Interviewer: What is the target?

Designer: A DUF1878 domain-containing protein from Bacillales, possibly just one domain of it.

Interviewer: Here is its sequence: MREGLTLEEQIDYLDFRQRLLFHNSDFDRLIFDHDITREENSAISEVLATFRQRIENDEDVIGSQFEQAIYDAVPYVFGNYHFAESLAQNAHSEGRYEEVFETLYGNAPKFQHYMNNRD

And here is the starting minibinder, 94 residues long: SKEEEKKVKELVKLISKELKKALKKKKKLDAKEVMKILYKTGDKFLRSLSKKGKSISLKAEADEIVDLIEEELGDELSFSKEEIKFIFESVFVN

Predicted complex (target, then binder):
């Protein structure tokens, strides 16, 4: 549960959490479990879109840059690199931003079981 | 603008195609199944625009997109316009 919200922000936060539970994807569950707000979720989406564009522009990107971009967008999760990795992985498993996870993490040894069993 | 209207109509055509394809297989789709199709179709479309140096704000165009989906598929999906709006917003606006 988040602290420091006005009444209007708390209502929006609870509405957003209700929508996450309604959709109930692995990505949305990750967002829900980390107490992420609607605004922070939008910022996460912008990071994913930015890295998609950097990849399309043939820029070299690595996981630590993505992780730092997530922390900058959502200071609440600062240093939680597992959260950042899971964002990209869960988007990938749902068929969204597939190239982002693959470029950043697809060759990492820790993800090879996932990569070998993906549909 | 005319360019944005063209992108919206093309996206709705792609969504309609995928939803109709799924309906042939299952006769009826629940909200979760519709959301999954919207996620994949929308992402594929946004990626194709990005490759051309183009974009679209699905948030800004949400009302028009929902209207066109309801017009094209409302009877087939068994969802009210309000439900279609809720489903779409849960995928693309939040």
């Amino acid at each position: 549960m988040r602290e420091g919200l006005t009444l209007e922000e708390q209502i929006d936060y609870l509405d957003f959490r209700q929508r996450l539970l309604f959709h109930n994807s692995d990505f949305d569950r990750l967002i829900f479990d980390h107490d992420i707000t609607r605004e922070e979720n939008s910022a996460i989406s912008e990071v994913l879109a930015t890295f998609r564009q950097r990849i399309e522009n043939d820029e070299d990107v690595i996981g630590s840059q993505f992780e730092q971009a997530i922390y900058d967008a959502v200071p609440y999760v600062f240093g939680n690199y597992h959260f950042a990795e899971s964002l990209a992985q869960n988007a990938h498993s749902e068929g969204r931003y597939e190239e982002v996870f693959e470029t950043l993490y697809g060759n990492a040894p820790k993800f090879q079981h996932y990569m070998n069993n993906r549909d | 603008s005319k360019e944005e209207e063209k992108k919206v109509k093309e996206l709705v055509k792609l969504i309609s195609k995928e939803l109709k394809k799924a309906l042939k297989k299952k006769k009826k789709l629940d909200a979760k199944e519709v959301m999954k199709i919207l996620y994949k179709t929308g992402d594929k479309f946004l990626r194709s625009l990005s490759k051309k140096g183009k974009s679209i704000s699905l948030k800004a165009e949400a009302d028009e997109i929902v209207d066109l989906i309801e017009e094209e598929l409302g009877d087939e999906l068994s969802f009210s316009k309000e439900e279609i709006k809720f489903i779409f917003e849960s995928v693309f606006v939040n």

Where does it sit?

Designer: Mainly its second and fourth helices meet the target's helical residues Arg19, Phe22, His23 and Arg52, and a loop bearing Arg96. Every structure and outcome here is computed, and none is measured.

Interviewer: In the binder's second helix, Tyr39 hydrogen-bonds to the target's His23 and touches Arg96, while Arg47 lies near Arg52 and pairs with Glu56 and Glu99. How would binding shift with Y39D+R47D?

Designer: It would likely weaken, and the candidate has no reliable pose. Aspartate may be too short to replace the ring at 39, and at 47 it could repel the glutamates.

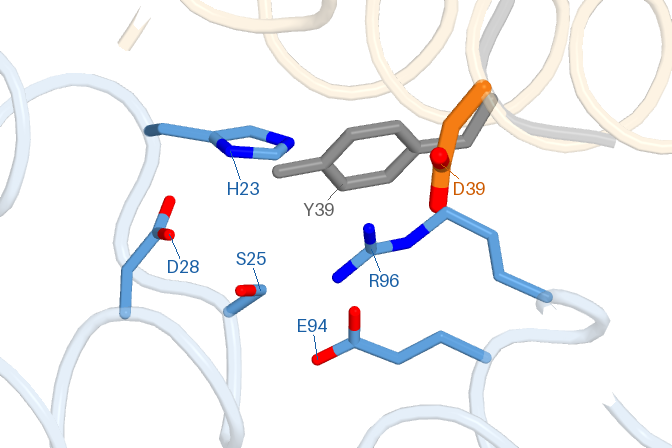
Y39D overlaid on the earlier pose, with the old side chain gray, the new one orange and target residues, including His23 and Arg96, blue. Here and below, any dashes link polar atoms that lie close in one sampled model; a bond that most other predictions lack is treated as absent in the text.

Interviewer: In the fourth helix, Glu83 has no steady partner and Phe86 rests on the target's Arg19 and Phe22. How does E83Q+F86W alter recognition?

Designer: Predicted recognition improves, making this the parent sequence. The binder repositions: Gln83 meets the target's Phe22, while Trp86 spans Gln18, Arg19 and Phe22 and makes a backbone hydrogen bond with His23. A broader ring and a neutral neighbour plausibly cover this patch better.

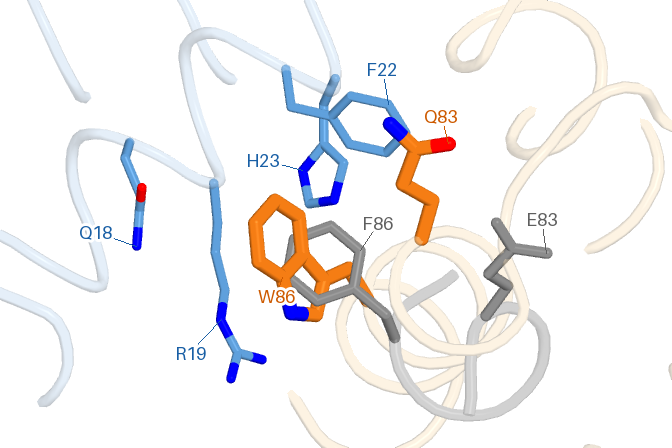
E83Q+F86W beside the target's Gln18, Arg19, Phe22 and His23.

Interviewer: The binder's Ala31 now touches the target's Phe22 and His23, and Arg47 has no steady contact. How's binding affected by A31P+R47M?

Designer: Very negatively, in the prediction, with no dependable pose. Proline restricts the backbone and methionine removes a charge, but the contacts don't reveal which matters.

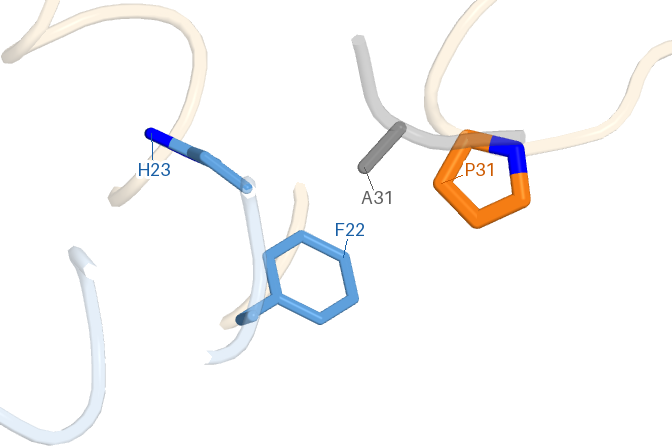
A31P near the target's Phe22 and His23.

Interviewer: The binder's Met35 lies against the target's His23, and its loop residue Phe79 against Phe22. With M35G+F79Y, is binding tightened or loosened?

Designer: Greatly tightened, by the look of the model, and both mutations join the parent sequence. Gly35 only grazes His23, and Tyr79 stays on Phe22. The binder's Tyr39 now hydrogen-bonds to the target's Arg52 instead of Arg96, and its Ser90 to Arg19. Removing bulk may let the helices settle better, though the new hydroxyl could contribute too.

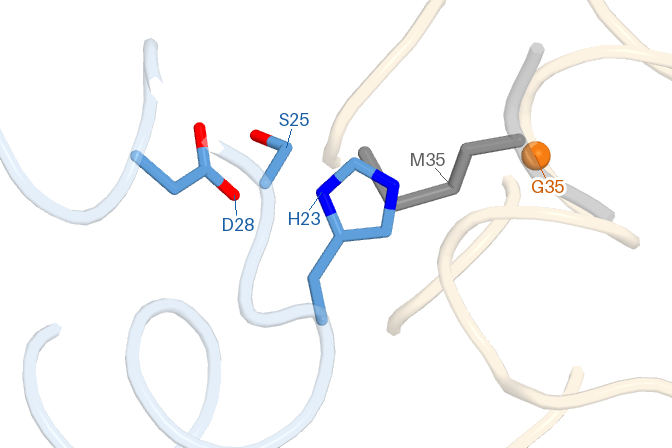
M35G near the target's His23, Ser25 and Asp28.

Interviewer: Besides that bond, Tyr39 touches the target's Gly95 and Arg96. Ala60, in the binder's third helix, has no steady partner. Does Y39F+A60E reduce the binder's hold?

Designer: No, the predicted hold is about the same, and the parent sequence stays. Phe39 keeps only the Arg96 contact and Glu60 finds none, suggesting that the hydrogen bond to Arg52 is dispensable.

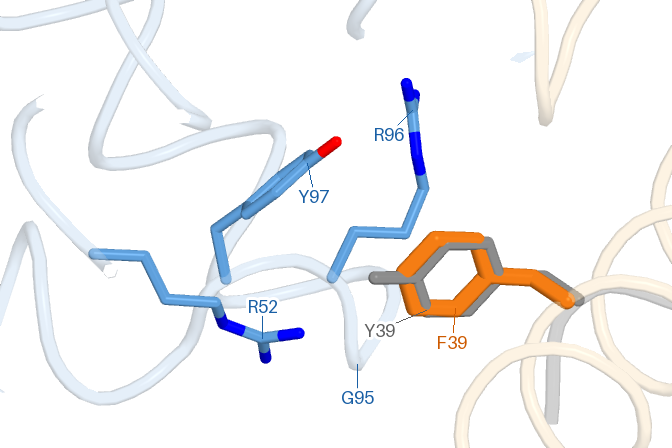
Y39F among the target's Arg52, Gly95, Arg96 and Tyr97.

Interviewer: The binder's loop residues Lys27 and Ser80 make no lasting target contact. How would binding shift with K27G+S80T?

Designer: It would probably not shift, so neither is kept. The replacements don't engage the target either, which presumably explains the tolerance.

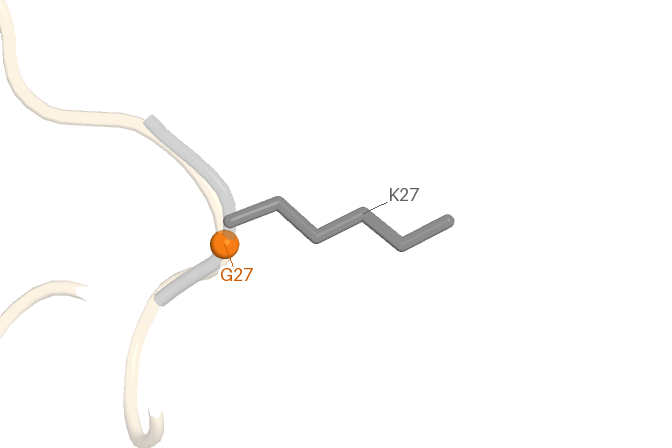
K27G, with no target residue close enough to draw.

Interviewer: Arg47 again pairs with the target's Glu56, near Arg52. The binder's terminal Asn94 hydrogen-bonds to Ser42 and Ser45. How does R47N+N94S alter recognition?

Designer: Modelled recognition worsens. Asn47 has no steady partner, Ser94 merely touches the target's Ser42, and the binder's Ser90 switches its hydrogen bond from Arg19 to Asp28. The lost polar links may add up.

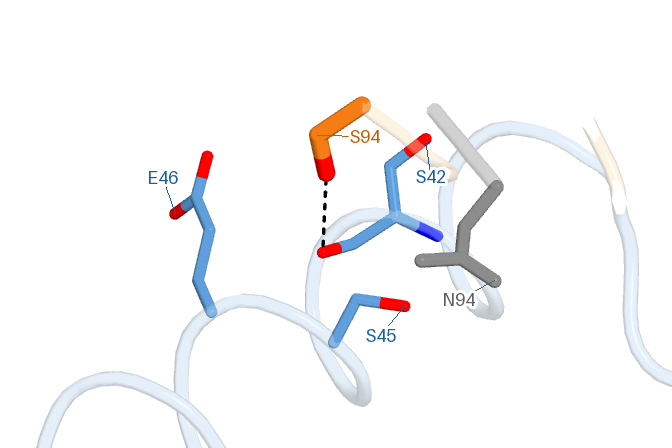
N94S near the target's Ser42, Ser45 and Glu46, with the old binder overlaid on the new pose.

Interviewer: The binder's Glu89 forms a salt bridge with the target's Arg19, as Arg47 does with Glu56. How's binding affected by R47Y+E89D?

Designer: It isn't, really, as predicted, and the parent sequence stands. Tyr47 makes no steady contact, and the shorter Asp89 touches Arg19 without bridging. Neither bridge seems essential, though losing the repulsion between Arg47 and the target's Arg52 might offset a cost.

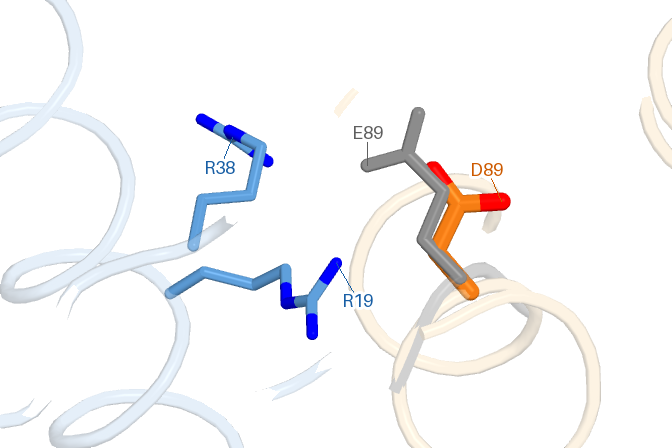
E89D near the target's Arg19 and Arg38.

Interviewer: The binder's Asp43 pairs with that Arg52, one helical turn from Arg47 and its bridge to Glu56. With D43F+R47K, is binding tightened or loosened?

Designer: Much loosened, the prediction suggests, with no trustworthy pose. Lysine preserves the charge at 47, so I suspect Phe43, which puts a bulky, uncharged ring where an acid complemented Arg52. The pair doesn't prove that.

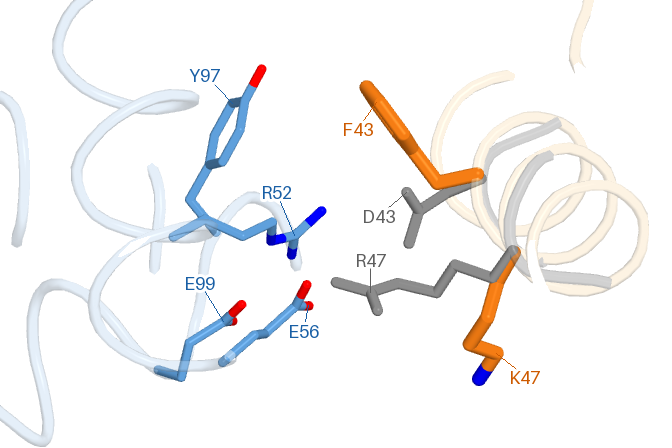
D43F+R47K overlaid on the earlier pose, near the target's Arg52, Glu56, Tyr97 and Glu99.

Interviewer: The binder's Lys32 leans on the target's Asn24 and Ser25, and Tyr79 on Phe22. Does K32G+Y79F reduce the hold?

Designer: Yes, the computed hold is reduced. Phe79 still meets Phe22, but Gly32 only brushes His23, and the binder's Ala31 loses that histidine. Glycine may cost both contact and helix stability; the missing hydroxyl at 79 could also count.

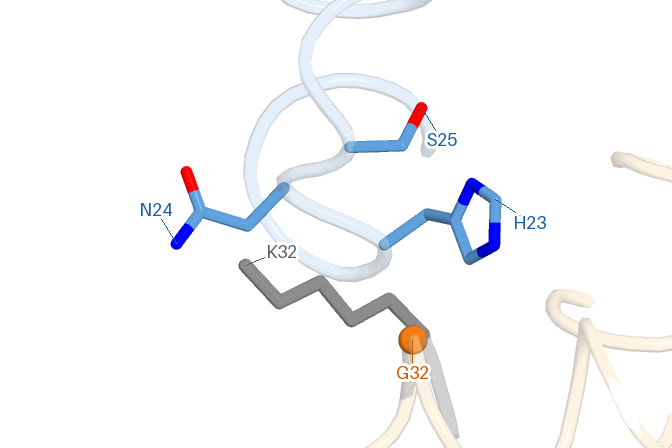
K32G beside the target's His23, Asn24 and Ser25.

Interviewer: Ser90 hydrogen-bonds to the target's Arg19 and touches His23, while Tyr79 covers Phe22. How would binding shift with Y79E+S90A?

Designer: It would likely weaken a great deal. Glu79 leaves Phe22, Ala90 scarcely reaches His23, and the binder moves, gaining contacts around the target's Arg96. An acid is a poor partner for a phenyl ring, and alanine has no hydroxyl to offer, so both may hurt.

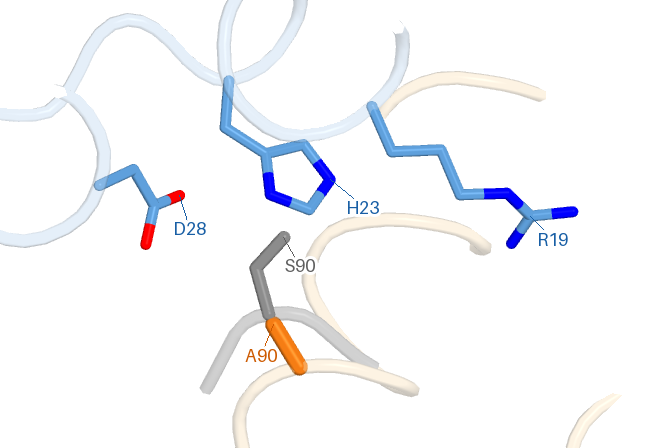
S90A near the target's Arg19, His23 and Asp28.

Interviewer: Ala31 sits on the target's Phe22 and His23, and the binder's loop residue Ser78 has no steady partner. How does A31P+S78G alter recognition?

Designer: Recognition is predicted to improve, giving a new parent sequence. Pro31 keeps both contacts and Gly78 makes none, while the binder's Asn94 loosens from the target's Ser42 and Ser45. The contacts don't explain the gain. Proline may suit the start of this helix, in which case the earlier A31P setback reflects R47M or the different parent.

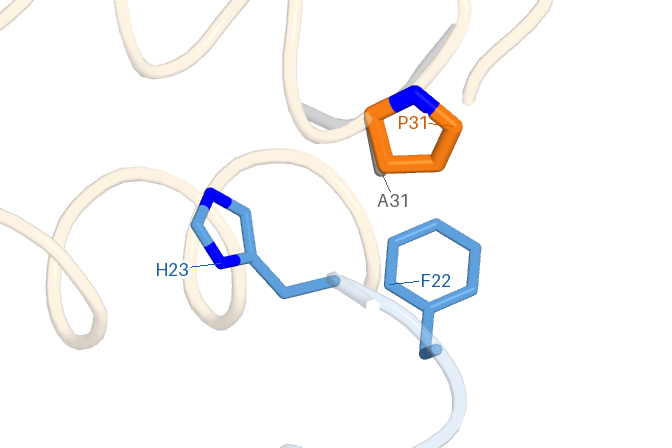
A31P beside the target's Phe22 and His23.

Interviewer: In the fourth helix, Val91 touches the target's Arg96, while Asn94 now just skims the area around Ser42. How's binding affected by V91K+N94M?

Designer: Very negatively, by prediction. Lys91 gains a salt bridge with the target's Asp28 but brings positive charge close to Arg96. Met94 makes only glancing contact, and the binder's Glu89 loses its packing on Arg19. Repulsion may outweigh the new bridge.

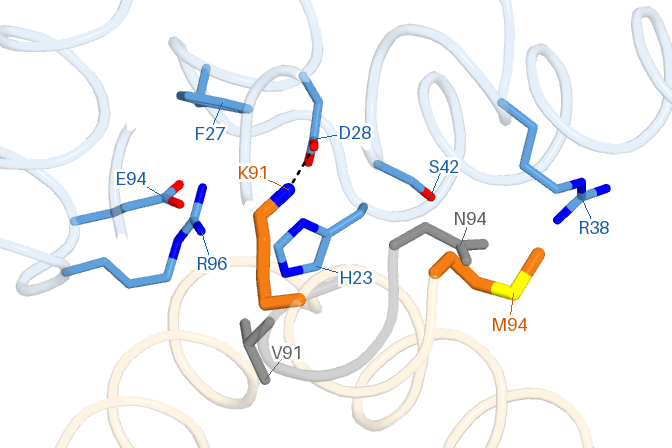
V91K+N94M with target residues including Asp28, Arg38, Ser42 and Arg96.

Interviewer: Tyr79 still rests on the target's Phe22, and Glu89 pairs with Arg19. With Y79A+E89M, is binding tightened or loosened?

Designer: Sharply loosened, going by the model, and no convincing pose emerges. Both the ring and the acid are gone. This second large loss without a ring at 79 points to the Phe22 contact, though each came with another mutation.

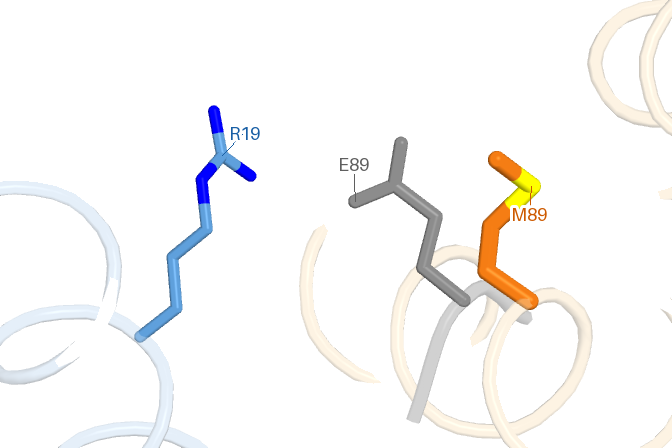
E89M beside the target's Arg19.

Interviewer: The binder's Lys32 now touches the target's His23 and Ser25, and Gly35 grazes His23. Does K32I+G35M reduce the hold?

Designer: Yes, the predicted hold is greatly reduced, with no reliable pose. Earlier designs accommodated Met35, but it may crowd His23 in this arrangement. Branched, nonpolar isoleucine may also fit poorly beside Ser25.

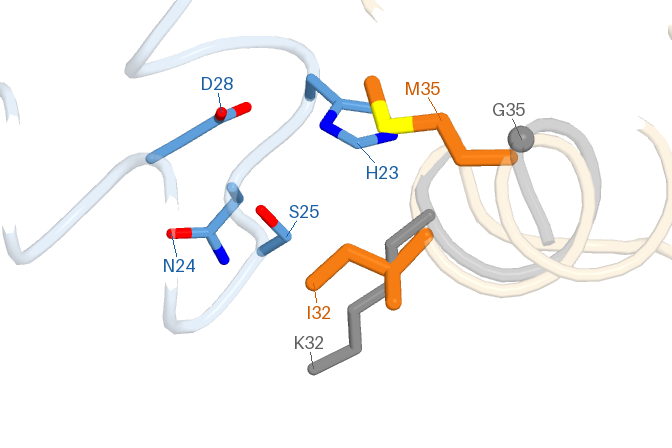
K32I+G35M overlaid on the earlier pose, near the target's His23, Asn24, Ser25 and Asp28.

Interviewer: Tyr39 reaches the target's Arg52, Gly95 and Arg96, and Ser90 lies against His23. How would binding shift with Y39V+S90P?

Designer: It would probably weaken greatly. The binder shifts: Val39 touches the target's Glu94 and Arg96, and Pro90 stays on His23, but Pro31 loses it. Valine lacks the ring's reach, and proline could distort the fourth helix.

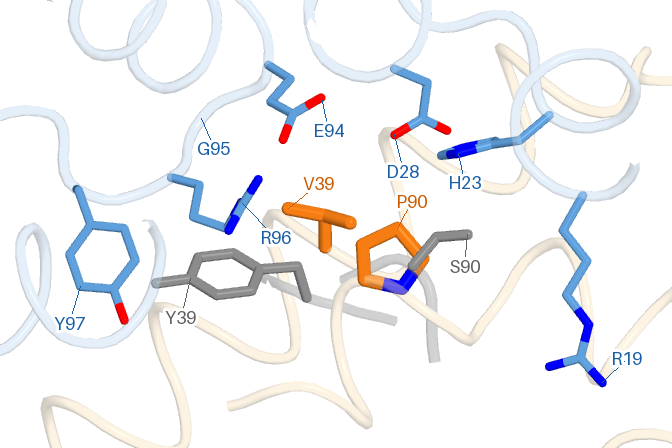
Y39V+S90P with target residues including Arg19, His23, Glu94 and Arg96.

Interviewer: Which design is best overall?

Designer: The one carrying A31P+M35G+S78G+F79Y+E83Q+F86W. It has a confidently modelled interface and is predicted to bind far better than the start.

Its sequence is: SKEEEKKVKELVKLISKELKKALKKKKKLDPKEVGKILYKTGDKFLRSLSKKGKSISLKAEADEIVDLIEEELGDELGYSKEQIKWIFESVFVN

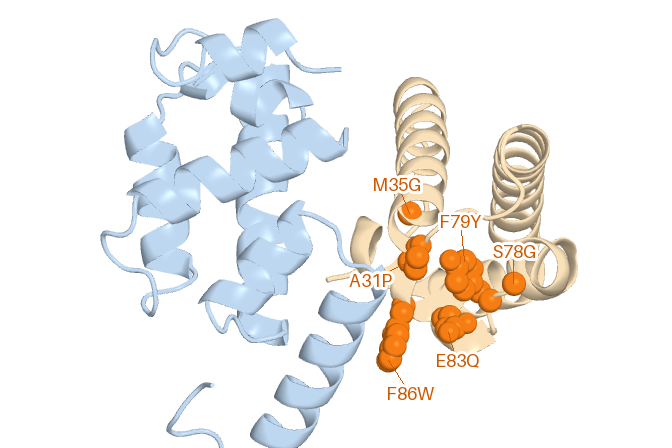
The final complex, with the target pale blue, the binder pale orange and side chains that differ from the start as orange spheres.

Interviewer: What does this target want from a binder?

Designer: The predictions favor covering the target's Phe22 and His23, using rings at binder positions 79 and 86, supported by Pro31, Gln83 and Ile87. Near His23 they favor a small residue at 35, serine at 90 and lysine at 32. The target's arginines appear to suit an acid at 43 for Arg52, an acid of either length at 89 for Arg19, and a ring at 39 and uncharged Val91 for Arg96.

They disfavor losing the rings at 39 or 79, adding bulk at 35 or 43, placing positive charge at 91 and putting proline at 90. Since the mutations all come in pairs, each single-position preference remains an inference.